The target is RecX from Bacteroidota, a regulator of the recombination protein RecA. The site is a mostly helical surface rich in lysine and arginine, with a tryptophan and two tyrosines among them.

Target sequence: MKTERAYSIEEAKRKLEGYCAYQDRCHKEVVAKLREMRMIPEAIDQIVVHLIQENFLNEERFAQSFARGKFSIKKWGRNRIVSELKQRNISKYNIATALKEIDPEDYLKTLDALAEKRLAQITERNPQKRKKKLADYLLYRGWESHLVYEKLKELVP

Starting minibinder, 78 residues: SSEIEEILDEVREELAKVESKDDLVDILLYAIYQMLREGGIYGVSPSEIEDYLESKSAEQLRNHEEVAYKFFDELRRR

In silico complex, binder last:
Amino acid sequence: MKTERAYSIEEAKRKLEGYCAYQDRCHKEVVAKLREMRMIPEAIDQIVVHLIQENFLNEERFAQSFARGKFSIKKWGRNRIVSELKQRNISKYNIATALKEIDPEDYLKTLDALAEKRLAQITERNPQKRKKKLADYLLYRGWESHLVYEKLKELVP
Amino acid sequence: SSEIEEILDEVREELAKVESKDDLVDILLYAIYQMLREGGIYGVSPSEIEDYLESKSAEQLRNHEEVAYKFFDELRRR
């Protein structure tokens, strides 16, 4: 492996400012990036404090953007959004705040549209197998079981 | 064939019904996720699979078997 010059703390600050400005980042992502740059723990702590103080790194803002984007663009259900935020070590309080970005009426309308769209894509003709494929897909995307099975009763008699 | 081959065959028909890259990514993401679970491979997040798929063009995604097997090859190299 070829060796390259280590980043100074000031160089790392500038690089991480750009990294955070490109899109909101969580603490875990920032620390991982700094470790890739071979920064020592003391330097990592110093840079993270700088990023927080200058509002480049804000986990509440990250969580809200994440939830909004994953729901609106990718049509993820709440269970999947929560799971992904937990994997990123987002606090339960910031997760709760992020979920408020999802309008309850829009949530149910999105499930309806998603279920109908997916059902049209499924080529299986056996009704019971169609129900299973649709249920598995919606559960995988993080929609709550009671909502999924209620929708199945409506769409796949 | 294996259950993985069955998934890939079924996905071919689903992909033929969609035109947008977003729908191609959505279908393939779920297919690869299913293949990982059938193969007993855990610890790969859907976000990792999504990032891989988003790096491809729509034309590349239509060659879905190559895309899926290349992803598995990349996992083996970790």
């Amino acid at each position: 492996m070829k060796t390259e010059r280590a980043y100074s703390i000031e160089e790392a600050k500038r690089k991480l400012e750009g990294y955070c400005a490109y899109q909101d980042r969580c603490h875990k992502e920032v620390v991982a990036k700094l470790r890739e740059m071979r920064m020592i723990p003391e330097a990592i702590d110093q840079i993270v404090v700088h990023l927080i103080q200058e509002n480049f790194l804000n986990e509440e803002r990250f969580a809200q953007s994440f939830a909004r984007g994953k729901f609106s663009i990718k049509k993820w259900g709440r269970n999947r959004i929560v799971s992904e935020l937990k994997q990123r070590n987002i606090s339960k309080y910031n997760i709760a705040t992020a979920l408020k970005e999802i309008d309850p009426e829009d949530y149910l309308k999105t499930l309806d549209a998603l279920a109908e769209k997916r059902l049209a894509q499924i080529t299986e003709r056996n009704p019971q197998k169609r129900k299973k494929k649709l249920a598995d897909y919606l559960l995988y995307r993080g929609w709550e079981s009671h909502l999924v099975y209620e929708k199945l009763k409506e769409l796949v008699p | 064939s294996s259950e993985i081959e069955e998934i890939l065959d079924e996905v071919r028909e689903e992909l033929a019904k969609v035109e947008s890259k977003d729908d191609l990514v959505d279908i393939l993401l779920y297919a690869i996720y299913q293949m990982l679970r059938e193969g007993g491979i855990y610890g790969v997040s859907p976000s990792e699979i999504e990032d891989y798929l988003e790096s491809k063009s729509a034309e590349q995604l239509r060659n879905h078997e190559e895309v899926a097997y290349k992803f598995f090859d990349e996992l083996r190299r970790r």

All structures and outcomes here are computed, and none has been checked by experiment. Substitutions are in the binder, and each mutant is compared with the parent, the best design so far.

The first mutant is S47D+L75M. Ser47 in helix 3 hydrogen-bonds to RecX Glu84 and Arg88, while Leu75 in helix 5 has no stable target contact. Predicted affinity increases. Asp47 forms a salt bridge with RecX Lys70 and rests against its Trp76. Met75 stays off the interface, so a better polar fit at 47 is the likelier cause. Both substitutions carry forward.

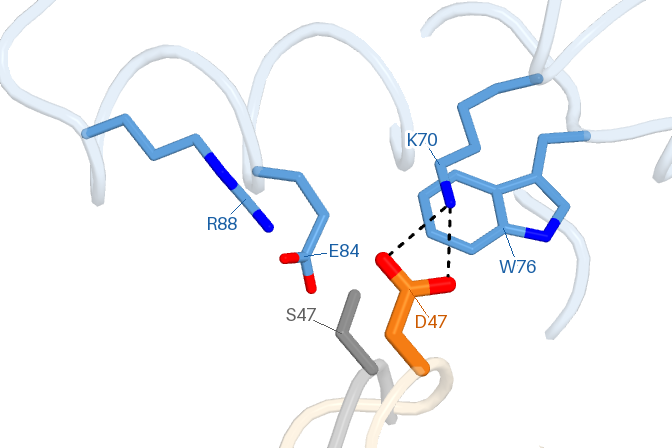
S47D is shown with the old side chain gray, the new one orange, and RecX Lys70, Trp76, Glu84 and Arg88 blue. Dashes in these pictures mark polar contacts in a single prediction; only those that persist from model to model count as bonds in the text.

V11A+D22E changes residues in helices 1 and 2 that make no lasting contact with RecX. The predicted effect is positive, and this becomes the parent. Neither new side chain engages the target, so the contacts do not explain the gain.

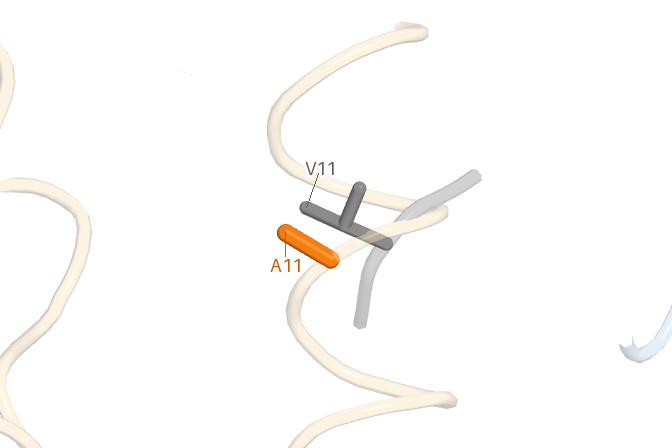
V11A has no RecX residue near enough to draw.

H64N+Y69R+E74M replaces three helix 5 residues, also off the interface. Predicted affinity decreases sharply, and the binder can no longer be placed reliably. An effect on its own fold is possible, but no single substitution can be blamed.

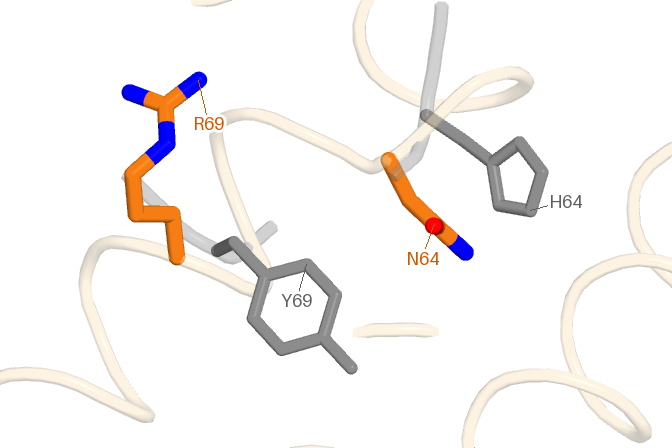
H64N and Y69R appear with no RecX residue in range.

In E13S+E14S+D23N, Glu13 and Glu14 of helix 1 start with a hydrogen bond to RecX Thr123 and a salt bridge to RecX Arg118, respectively. Asp23 of helix 2 pairs with RecX Lys117. The predicted effect is strongly negative, with no dependable binding mode. Removing three acids probably costs too much attraction to this basic surface.

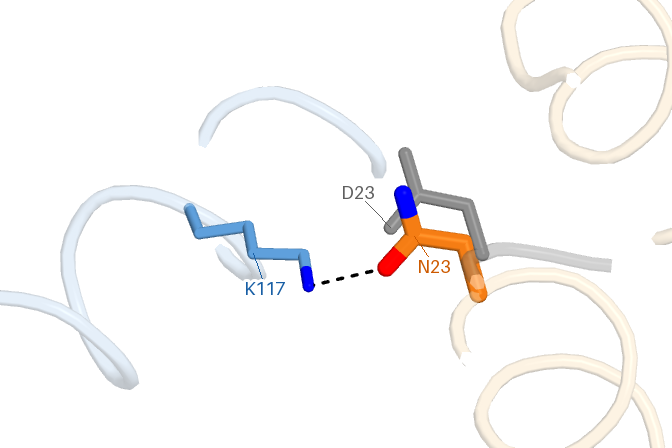
D23N is shown beside RecX Lys117.

E13R+L29A+Y69R alters Glu13, the partner of RecX Thr123, along with Leu29 in helix 2, which grazes RecX Tyr140, and the noncontacting Tyr69. Predicted affinity increases, and all three are kept. Arg13 and Ala29 only brush those same partners, and Arg69 touches nothing on the target. Elsewhere, binder Lys17 and Val18 settle against RecX Gln121, and binder Glu50 gains a salt bridge to RecX Arg80, suggesting an indirect benefit. Y69R alone now seems unlikely to explain the helix 5 result.

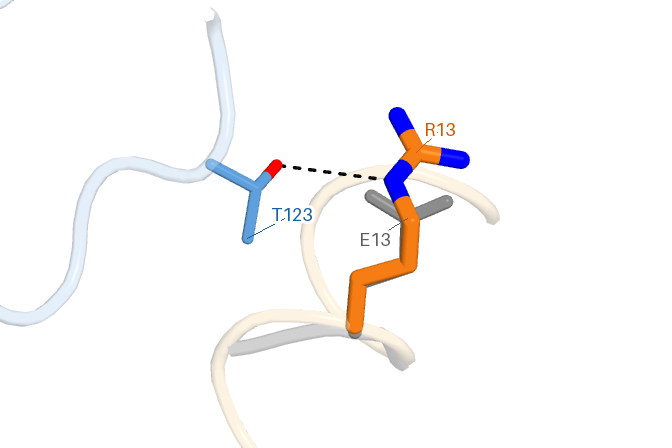
E13R is shown beside RecX Thr123.

E14S+Y33R changes Glu14, paired with RecX Arg118, and Tyr33 in helix 2, which lies against RecX Tyr140. There is a large decrease in predicted affinity, and no credible complex emerges. Losing an acid and swapping a ring for a positive charge could both hurt on a basic site.

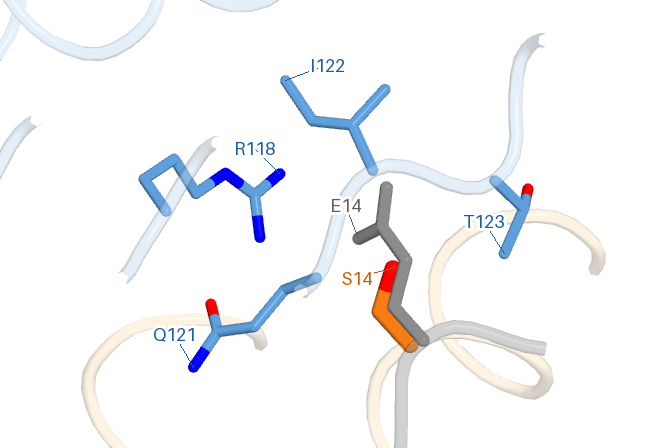
E14S is drawn with RecX Arg118, Gln121, Ile122 and Thr123.

Y33M+S45K replaces the same tyrosine and the loop residue Ser45, which skims RecX Glu84 and Gln87. Predicted affinity decreases steeply. Met33 still meets RecX Tyr140 and Lys45 hydrogen-bonds to RecX Gln87, but binder Asp47 loses its bridge to RecX Lys70. Methionine may be a poor substitute for the ring, or the lysine may disturb nearby helix 3.

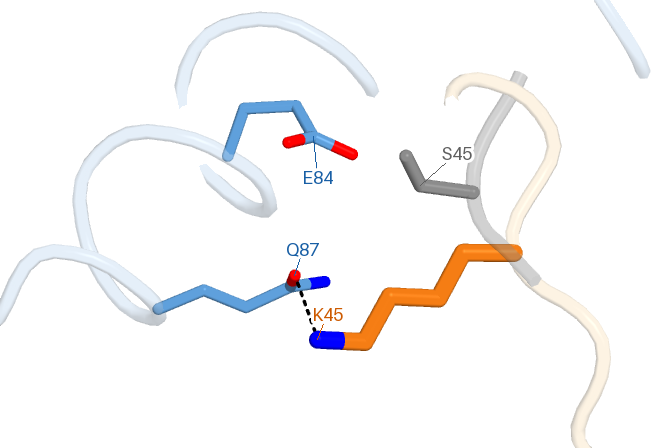
S45K is shown with RecX Glu84 and Gln87.

P46K+E50H sits in helix 3. Pro46 nestles against RecX Arg80 and Tyr140, while Glu50 bridges RecX Lys74 and Arg80 and hydrogen-bonds to its Trp76. The predicted effect is heavily negative. Lys46 keeps the packing and adds a hydrogen bond to the RecX Tyr140 backbone, but puts positive charge beside RecX Arg80. His50 holds no steady contact. Poorer charge matching is the likely cause.

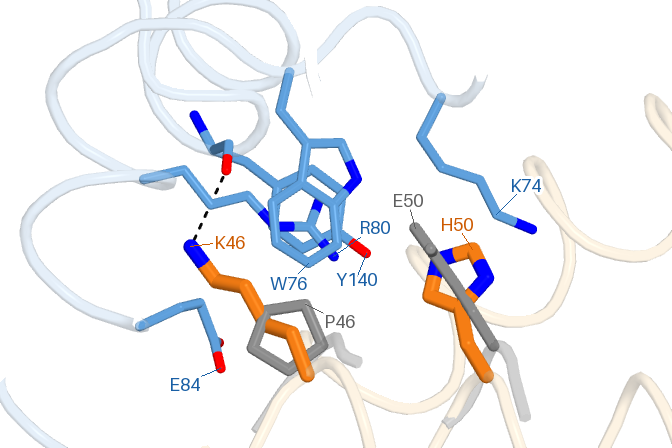
P46K and E50H appear with RecX Lys74, Trp76, Arg80, Glu84 and Tyr140.

Next is E10W+D47L. Glu10 in helix 1 pairs with RecX Lys133. In this parent, Asp47 bridges RecX Lys70, Lys74 and Arg88 and touches its Trp76, though close to the like-charged RecX Glu84. Predicted affinity decreases greatly. The binder shifts, with Trp10 hydrogen-bonding to RecX Gln121 and Leu47 lying against RecX Gln87, and binder Glu14 loses its salt bridge. The original polar contacts may help set the orientation.

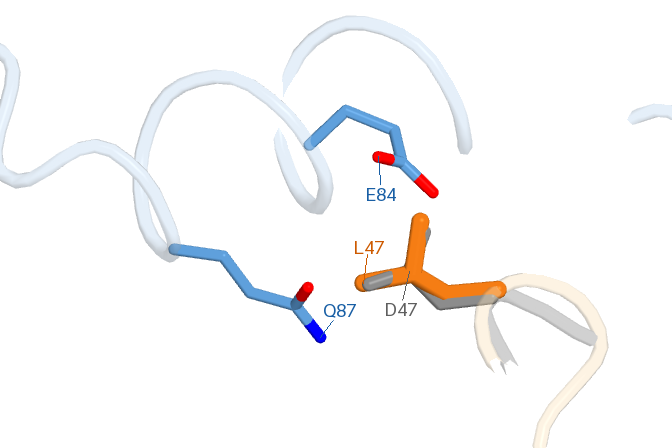
D47L is shown near RecX Glu84 and Gln87, with the old binder overlaid on the new pose.

A29S+Y30M concerns helix 2, where Ala29 lightly touches RecX Tyr140 and Tyr30 leans on RecX Tyr137 and Tyr140. The predicted effect is negative. Ser29 adds hydrogen bonding to RecX Tyr140, and Met30 reaches both tyrosines plus RecX Asp136. The contacts offer no clear explanation, although a flat ring may fit better at 30.

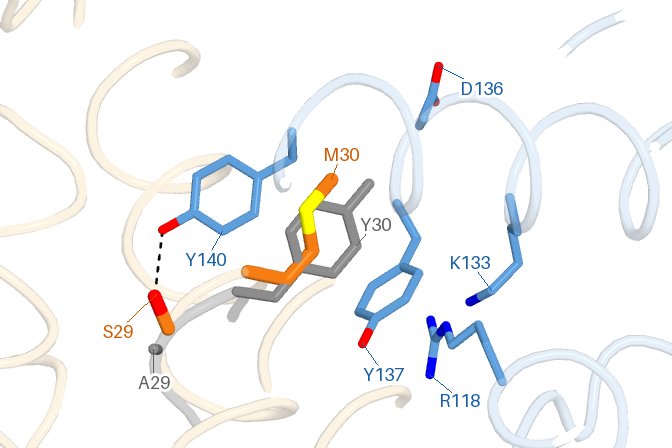
A29S and Y30M are drawn with RecX Asp136, Tyr137 and Tyr140.

P46W+D47L replaces the proline against RecX Arg80 and Tyr140 and the aspartate within the target's basic cluster. Predicted affinity decreases by a wide margin. Trp46 retains only RecX Tyr140, Leu47 makes just glancing contacts, and binder Tyr30 leaves RecX Tyr137. Both Leu47 mutants suggest that a hydrophobic side chain suits this cluster poorly, though neither isolates it.

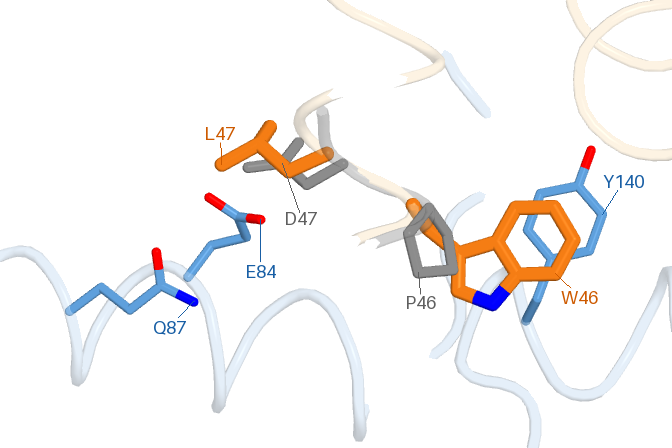
P46W and D47L appear near RecX Glu84, Gln87 and Tyr140, with the old binder overlaid on the new pose.

E10R+D26E changes two salt-bridging residues: Glu10, paired with RecX Lys133, and Asp26 in helix 2, paired with RecX Arg141. Predicted affinity decreases. Arg10 sits near RecX Arg118, Glu26 switches to RecX Lys117, and binder Lys17 and Val18 come away from RecX Gln121. Repulsion and the longer acid could each contribute.

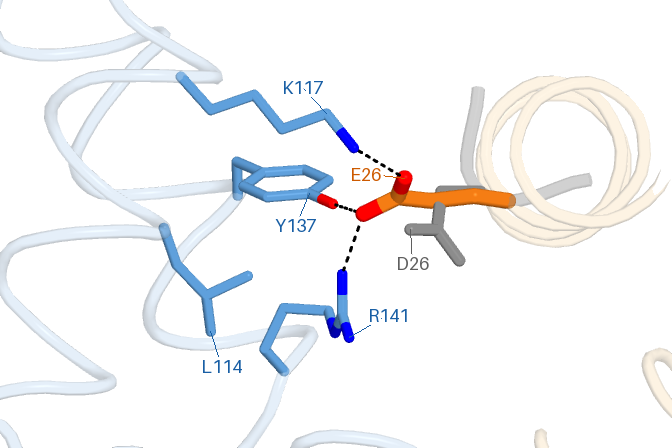
D26E is shown with RecX Leu114, Lys117, Tyr137 and Arg141.

With D23E+P46I, the contacts in question are Asp23's bridge to RecX Lys117 and Pro46's packing with RecX Arg80 and Tyr140. Predicted affinity is essentially unchanged, and the parent stays. Glu23 touches RecX Lys117 without the bridge, while Ile46 keeps RecX Arg80 and hydrogen-bonds through its backbone to RecX Glu84. Gains and losses may cancel.

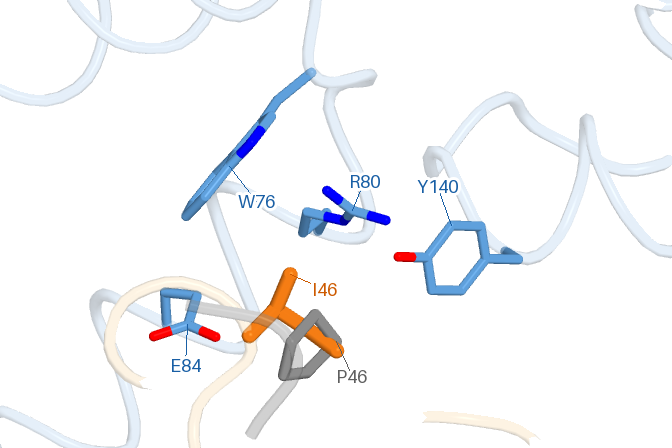
P46I is drawn with RecX Trp76, Arg80, Glu84 and Tyr140.

E14D+D23E+Y33R alters the partners of RecX Arg118, Lys117 and Tyr140, respectively. The predicted effect is severely negative, leaving the binder's placement uncertain. Since D23E is tolerated in the previous mutant, suspicion falls on the shorter acid at 14, the arginine at 33, or both.

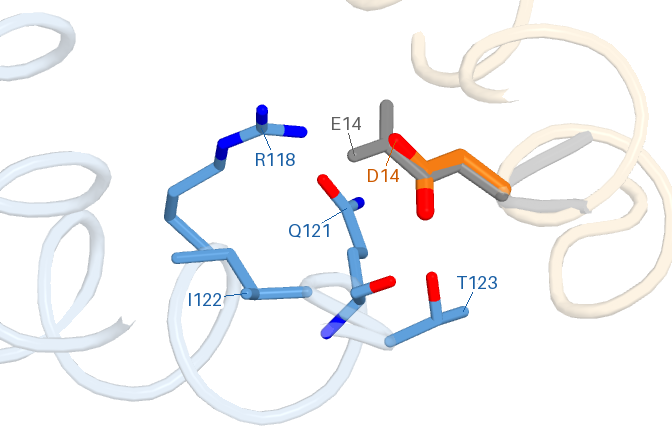
E14D is overlaid on the parent's pose beside RecX Arg118, Gln121, Ile122 and Thr123.

Y30H+D47N changes the ring against RecX Tyr137 and Tyr140 and the acid bridging RecX Lys70, Lys74 and Arg88. The predicted effect is about neutral, so neither is adopted. His30 contacts both tyrosines and RecX Asp136. Asn47 stays against RecX Trp76 and hydrogen-bonds to its Arg80 and Glu84. Shape and polarity may therefore matter more than charge at 47.

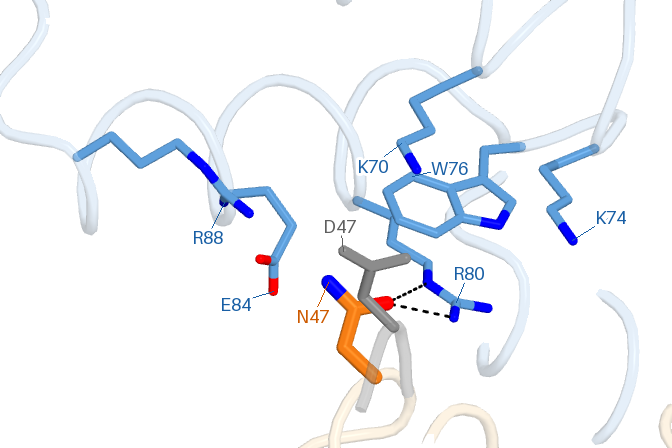
D47N appears among RecX Lys70, Lys74, Trp76, Arg80, Glu84 and Arg88.

K17S+Y30I+S45H revisits Tyr30 at the target's tyrosine pair and Ser45 near RecX Glu84 and Gln87. Lys17 in helix 1 hydrogen-bonds to the RecX Ala120 backbone and lies along RecX Gln121. Predicted affinity decreases. Ser17 loses both contacts, and Ile30 keeps only RecX Tyr140. His45 hydrogen-bonds to RecX Gln87, but binder Asp47 gives up its bridges to RecX Lys70 and Arg88. Any of these losses could matter.

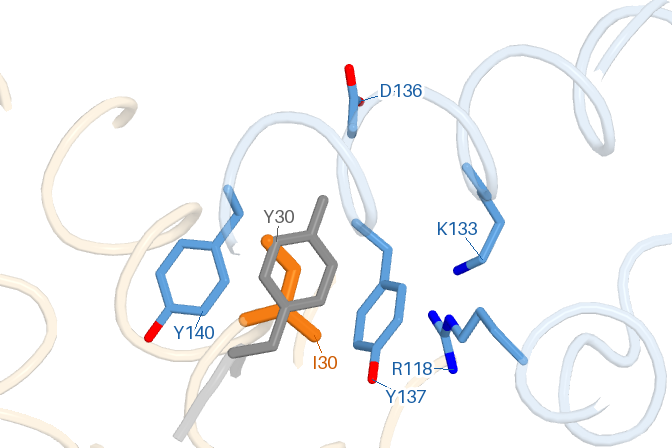
Y30I is shown with RecX Asp136, Tyr137 and Tyr140.

R13T+S45L changes two peripheral residues, Arg13 grazing RecX Thr123 and Ser45 grazing RecX Glu84 and Gln87. Here the predicted effect is negative. Thr13 remains marginal and Leu45 packs more fully, yet binder Lys17 and Val18 lose RecX Gln121. Bulk at 45 may subtly change how the binder sits, though R13T could also be responsible.

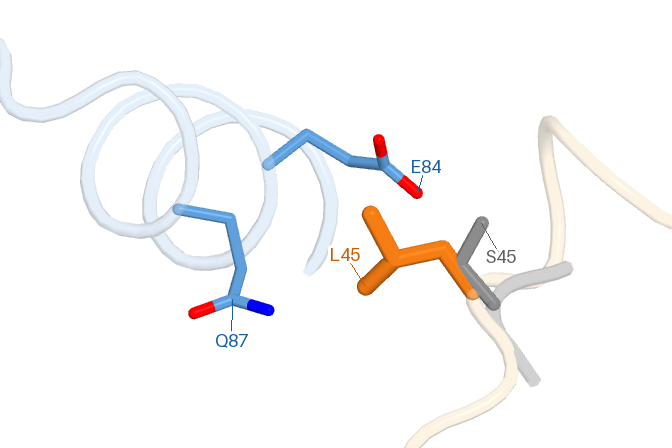
S45L is drawn beside RecX Glu84 and Gln87.

The best design overall is V11A+E13R+D22E+L29A+S47D+Y69R+L75M, with a confidently modelled interface and a large increase in predicted affinity over the start.

Final sequence: SSEIEEILDEARRELAKVESKEDLVDILAYAIYQMLREGGIYGVSPDEIEDYLESKSAEQLRNHEEVARKFFDEMRRR

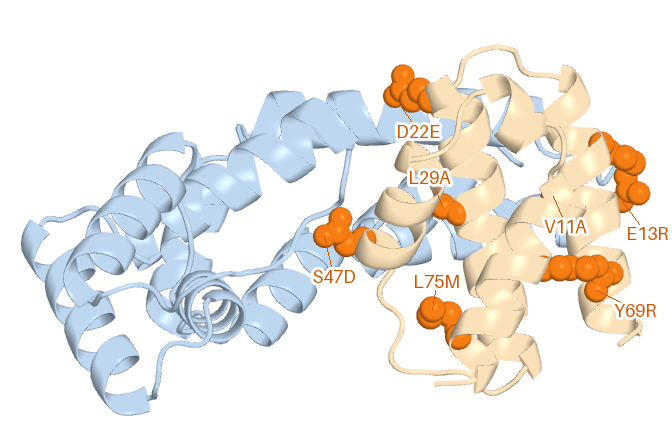
The final complex shows RecX in pale blue and the binder in pale orange, with substituted side chains as orange spheres.

The predictions favor a binder with acids on either side of an aromatic patch. On one side, binder Glu10, Glu14, Asp23 and Asp26 meet RecX Lys133, Arg118, Lys117 and Arg141, respectively, while binder Lys17, Val18 and Ile27 pack around RecX Gln121. Glu14 looks especially worth keeping, since every mutant that changes it lacks a reliable pose. In the middle, rings at binder positions 30 and 33 suit the target's tyrosines, with histidine a possible alternative at 30.

On the other side, the predictions favor proline or isoleucine at binder position 46, aspartate or asparagine at 47, and the acids Glu50 and Asp51 facing RecX Lys74. They disfavor positive charge at binder positions 10, 33 and 46, leucine at 47, and large side chains at 45. Every mutant combines substitutions, so these preferences for single positions remain inferences.